The target, a plasmid maintenance system killer protein from Actinomycetes, had the sequence: MRILFEDDELQRVAEDASYIPKRWGSDIIKAYRKKIQILKGAVDERDLRAMRSLHLEQLKGDRAGTSSIRLNKQFRLILKFATNSDGRVVIVIEMVDYH

The starting design, a 65-residue minibinder, had the sequence: ERSYFDAAIDFALELHEHPSSRRARRLRKRFIRAIRRAGSPEEIERHLRANEEELREVLEEARRQ

In silico complex, binder last:
Amino acid sequence: MRILFEDDELQRVAEDASYIPKRWGSDIIKAYRKKIQILKGAVDERDLRAMRSLHLEQLKGDRAGTSSIRLNKQFRLILKFATNSDGRVVIVIEMVDYH
Amino acid sequence: ERSYFDAAIDFALELHEHPSSRRARRLRKRFIRAIRRAGSPEEIERHLRANEEELREVLEEARRQ
Repeated sequence: MRILFEDDELQRVAEDASYIPKRWGSDIIKAYRKKIQILKGAVDERDLRAMRSLHLEQLKGDRAGTSSIRLNKQFRLILKFATNSDGRVVIVIEMVDYH
Repeated sequence: ERSYFDAAIDFALELHEHPSSRRARRLRKRFIRAIRRAGSPEEIERHLRANEEELREVLEEARRQ
């Protein structure tokens, strides 16, 4: 899928492998970059759903209309799926602590 | 066939493809945020209209690259 980023730092982390962010530890950044490669390689969210370790989940309440995938035991990545003329697009919104 | 959502996504992708002035990065984030928050095509249409001049200027600038 094509990827759009709402968060500038998440975009920089995804696009510049040499960038070392201050907000997050190296373990979560490594996991994040791995998941970004998976998003790039997927055709749509059906491919993501088949990867059970991602724990793709539709969110409710204040985050209704978005989804999440697991980065590790503590963090999730909030996503929104959309369509353009070329196909399915994923919007990377934020990284959140889920404990 | 082409919705205001599709148009907004196409503009955000075009702004992403052209390495950016600060203005282009700010505008792209505004469109992405609007796409995420919109509950209807009418909300996206209002956003496109409200930013039409800035979008045109930024896209023309990006295309000259």

The site centred on hydrophobic strand residues of the target, including L4, F5, V89, I91 and I93, bordered by the acidic E6, D7, D8 and E15, the basic R2 and a polar loop at N84 and S85. Helix 1 of the binder laid I9, A12 and L13 against the strands, while helix 2 contributed I32 and a row of basic side chains facing target E6 and D8. All structures and effects on binding described here were computed rather than measured. Each mutant was built on and compared with the reference, the best design up to that point.

Computationally, the binder carrying K29→E/R33→N/R36→K bound less favorably than the starting reference. In helix 2, K29 had formed a salt bridge with target D8, and both arginines with target E6. The mutant could not be placed reliably, perhaps because it offered less positive charge to this acidic edge.

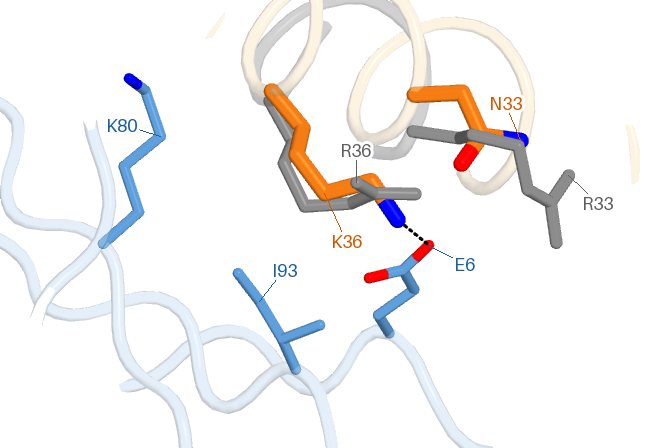
R36→K and R33→N are shown near target E6, K80 and I93, with old side chains in gray, new ones in orange and target residues in blue. Each close-up shows one of several predicted models, with close polar atoms joined by dashes; the discussion ignores those that don't recur across predictions.

With I32→F/R33→K/R36→E, the binder was predicted to engage the target less readily. I32 had rested against target L4, F5 and E6, and no dependable arrangement emerged for the mutant. A bulky ring may have crowded the strand, or E36 may have repelled target E6, but the effects were not separable.

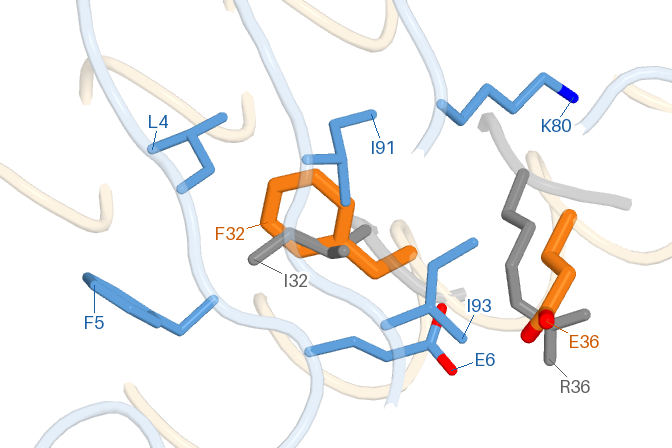
I32→F and R36→E are shown near target L4, F5, E6 and I93.

As a result of L13→K, predicted affinity decreased. This helix 1 leucine had lain against target R2 and L4, and the mutant's binding mode was uncertain. Lysine was probably ill suited to a nonpolar patch beside a positive charge.

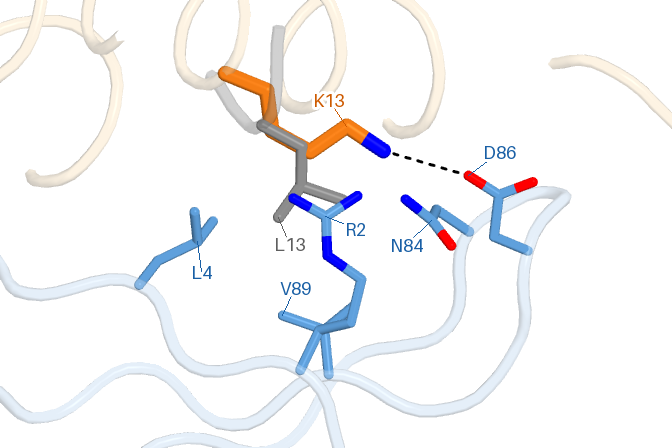
L13→K is shown near target R2, L4 and V89.

The I9→Y/I32→E/I35→F mutant was modelled to bind worse. I9 had touched target A82, N84 and V89, whereas I35 had only grazed target K80 and I91. No convincing complex was obtained; a carboxylate in the largely nonpolar seat of I32 was one plausible cause, and the added aromatic bulk another.

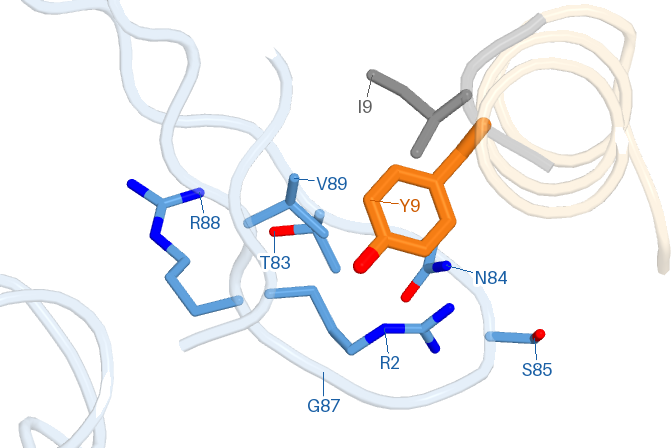
I9→Y is shown near target T83, N84 and V89, with the mutant superimposed on the reference pose.

For L13→Y/H16→R/R33→Y, binding was expected to fall. The original residues had supplied, respectively, packing against target R2 and L4, a hydrogen bond to target E15 and a salt bridge to target E6. The mutant's position remained unresolved, and no single mutation could be blamed.

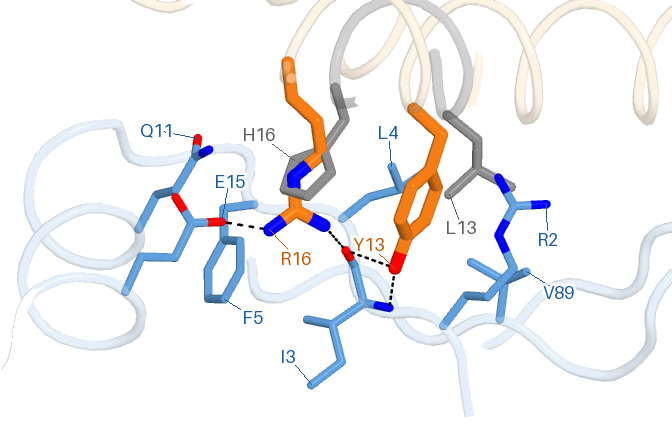
L13→Y and H16→R are shown near target R2, L4, Q11 and E15.

Computationally, the binder carrying H16→Y compared unfavorably with the reference. Histidine had hydrogen-bonded to target E15 from helix 1. The larger tyrosine may have fitted poorly between the target's strand and helix, although the model was too uncertain to show its contacts.

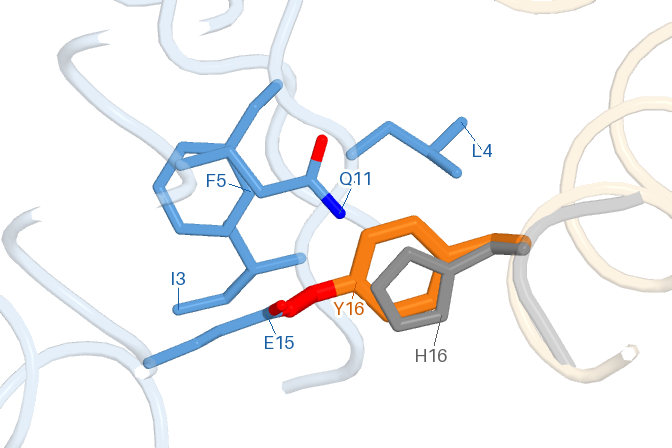
H16→Y is shown near target F5, Q11 and E15.

With K29→L, the binder was predicted to bind much as before, and the reference was retained. Leucine gave up the packing and salt bridge with target D8 and leaned on target E6 instead. Either that bridge contributed little or the new packing compensated for it.

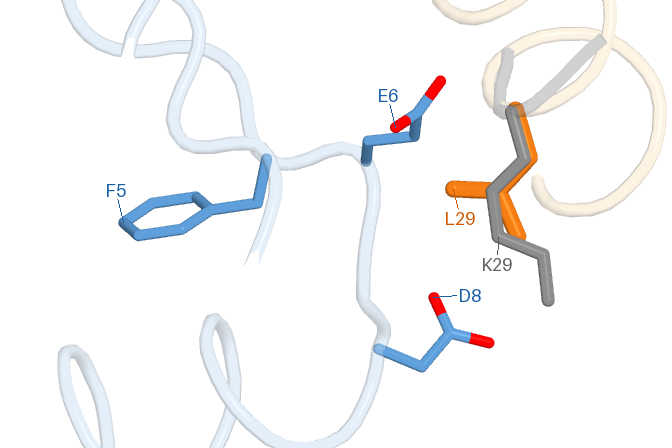
K29→L is shown near target F5, E6 and D8.

As a result of R28→L, predicted affinity rose greatly, and this mutant became the reference. The helix 2 arginine had hydrogen-bonded to target Q11, whereas leucine made no persistent contact. Elsewhere, binder D10 gained a hydrogen bond to target S85, and binder H16 packed against target F5 and bonded to its backbone. The benefit therefore seemed indirect: removing a long, charged side chain may have let helix 1 settle more closely.

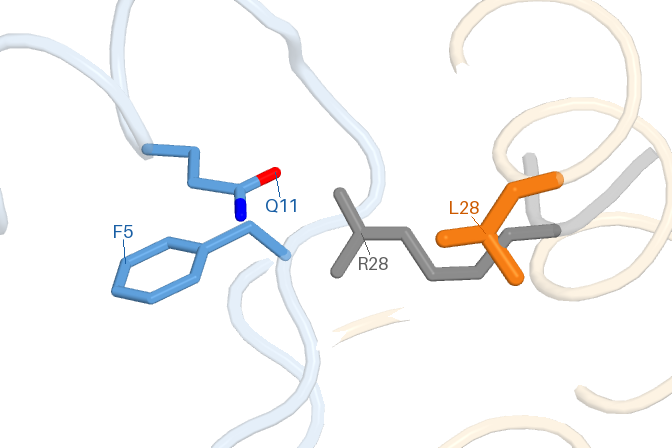
R28→L is shown near target F5 and Q11.

The L13→F/H16→K/P19→Y mutant bound better in the model, and all three mutations were carried forward. Phenylalanine kept the contacts with target R2 and L4 and extended to I3 and V89, as suits a broad nonpolar ring lying across strands. Lysine exchanged the histidine's contacts with target L4, F5 and Q11 for a salt bridge to E15, and binder I32 picked up packing against target F5. Loop position 19 made no lasting contact in either form. Positions 13 and 16 were thus the likelier contributors, though neither was isolated.

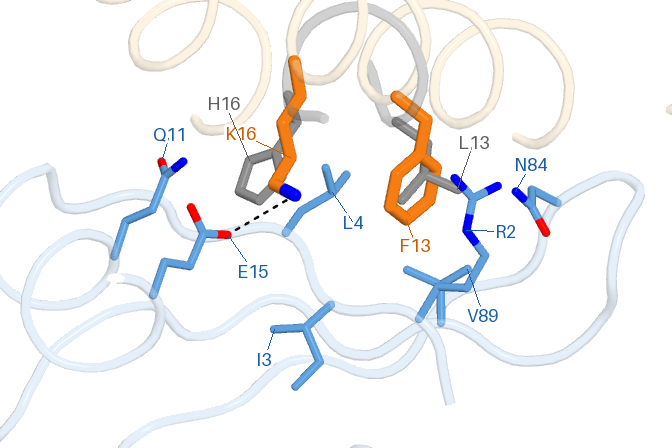
L13→F and H16→K are shown near target R2, I3, L4, E15 and V89.

For I32→V, binding was expected to rise, and the mutant became the reference. Valine, one carbon smaller, still met target L4 and E6 but no longer F5, and binder I9 lost contact with target L4. In return, binder K16 hydrogen-bonded to the backbone of target I3, binder R25 formed a salt bridge with target D8, and binder R36 reached target I91. The smaller side chain may have allowed both helices to reseat.

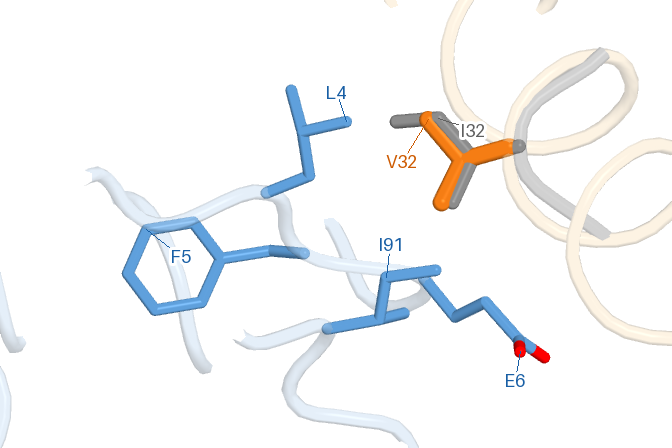
I32→V is shown near target L4, F5, E6 and I91.

Computationally, the binder carrying D6→E bound less favorably than the reference. Both acids touched target N84 from helix 1, but only aspartate hydrogen-bonded to target T83. Since the charge was unchanged, the extra methylene probably carried the carboxylate out of position.

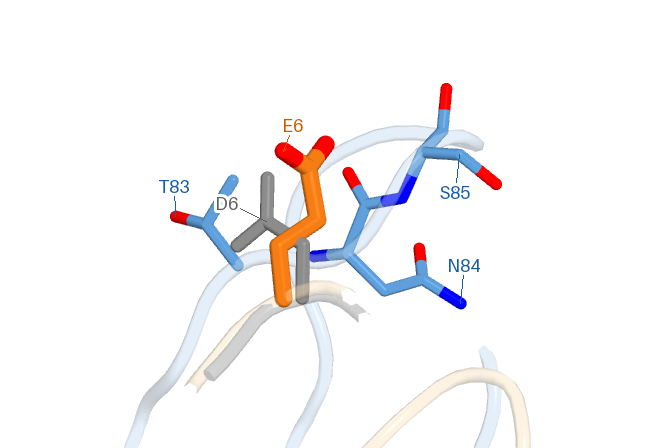
D6→E is shown near target T83, N84 and S85.

With D6→E/K29→R/R36→S, the binder was predicted to associate less readily. The glutamate again lost target T83, although it bonded to the backbone of target S85. R29 added a salt bridge to target D8 and hydrogen bonds to target Q11 and the F5 backbone. The short S36 hydrogen-bonded to target E6 and still touched I93, but relinquished K80 and I91, which binder I35 took up. Neither position 33 nor 36 retained its salt bridge to target E6, and the new contacts apparently failed to offset the losses.

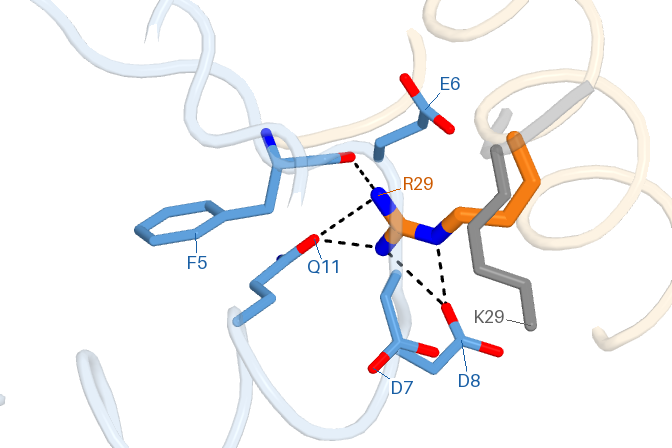
K29→R is shown near target F5, D7, D8 and Q11.

As a result of R2→H in the binder's N-terminal loop, predicted affinity dropped sharply. The arginine had only brushed target T83, and histidine found no stable partner. Binder I9 lost its packing against target V89, and binder K16 lost its bond to the target I3 backbone while gaining contact with F5. These shifts hinted at a displaced helix 1 but did not explain so large an effect.

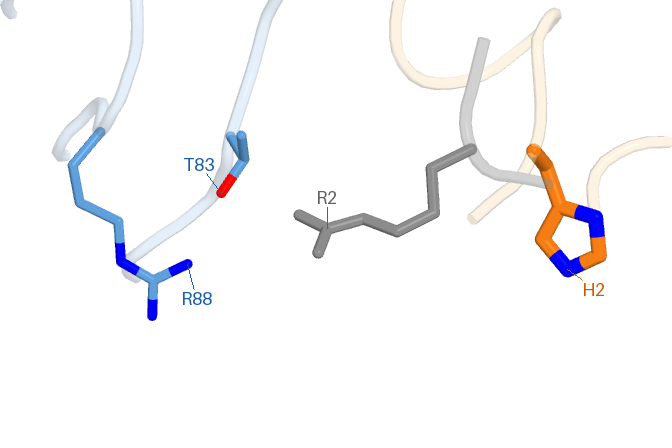
Binder R2→H is shown near target T83 and R88.

The K29→R/R36→S/P41→G mutant was modelled to bind far worse. R29 again made its additional polar contacts, and binder R37 formed a salt bridge with target E6, but the bridges from positions 33 and 36 disappeared. So did the contacts of binder I9 with target V89 and binder K16 with target I3. Position 41 had no steady contact with the target, although glycine there may have loosened helix 3.

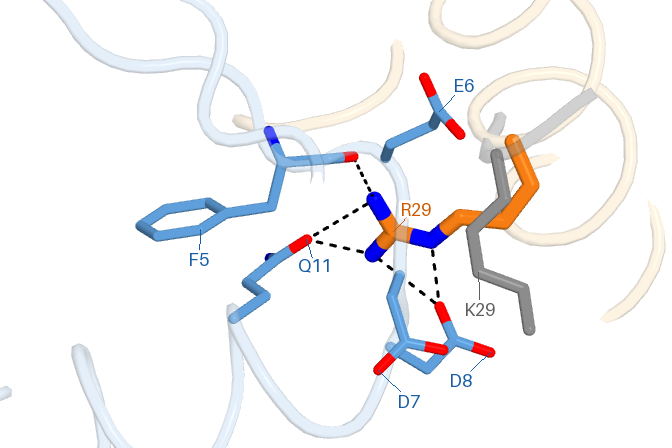
K29→R is shown with target F5, E6, D7, D8 and Q11.

For K29→R/P41→G/E53→R, binding was expected to fall. R29 gained a salt bridge to target D8, neither helix 3 position engaged the target, and binder K16 again traded its bond to target I3 for contact with F5. The decline was smaller than in the preceding mutant, consistent with a benefit from keeping R36, although E53→R confounded the comparison.

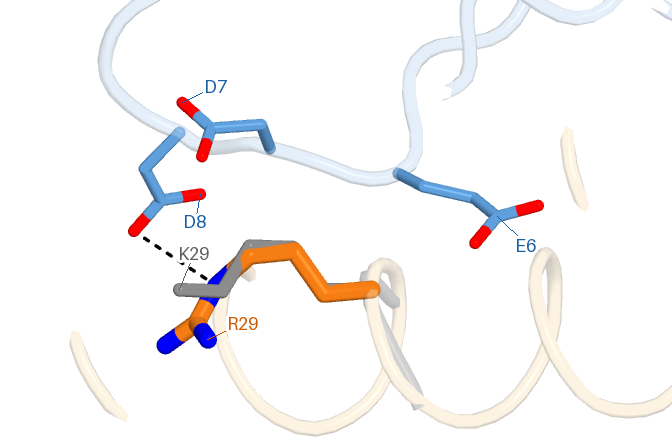
K29→R is shown near target E6, D7 and D8.

Computationally, the binder carrying F13→V/K16→I/V32→L bound far less favorably than the reference. It could not be positioned with any certainty. Valine presumably covered less of the strands than F13 had, isoleucine could not reproduce the lysine's polar bonds to target I3 and E15, and leucine restored bulk where trimming had helped.

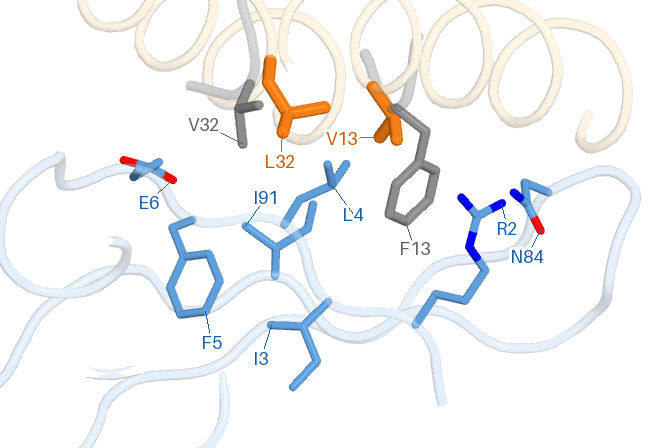
F13→V and V32→L are shown near target R2, I3, L4 and E6, with the mutant superimposed on the reference pose.

The best design overall carried L13→F/H16→K/P19→Y/R28→L/I32→V and was predicted to bind far better than the starting design, through a confidently modelled interface. Its sequence was: ERSYFDAAIDFAFELKEHYSSRRARRLLKRFVRAIRRAGSPEEIERHLRANEEELREVLEEARRQ

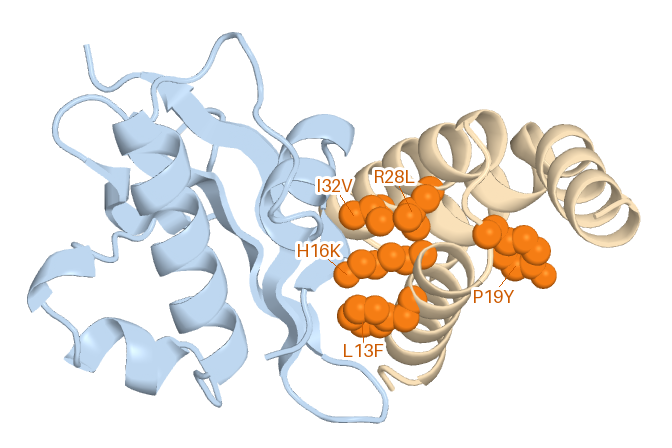
The final complex is shown with the target in pale blue, the binder in pale orange and the side chains that differ from the start as orange spheres.

Taken together, the predictions favored a nonpolar centre over target L4 and V89, built from binder I9, A12, a broad ring at position 13 and a small branched side chain at 32. Around it, they favored polar residues matched in charge and reach: short aspartates at 6 and 10 for target T83, N84 and S85, lysine at 16 for target E15 and the I3 backbone, glutamate at 17 for target R2, and arginines at 25, 33 and 36 for target D8 and E6. Position 29 tolerated leucine, while leucine at 28 and arginine at 2 were preferred despite little direct contact. Single mutations argued against lysine at 13, tyrosine at 16, a longer acid at 6 and histidine at 2. Combined mutations suggested, less directly, avoiding bulk or charge at 32 and the loss of the arginines facing target E6.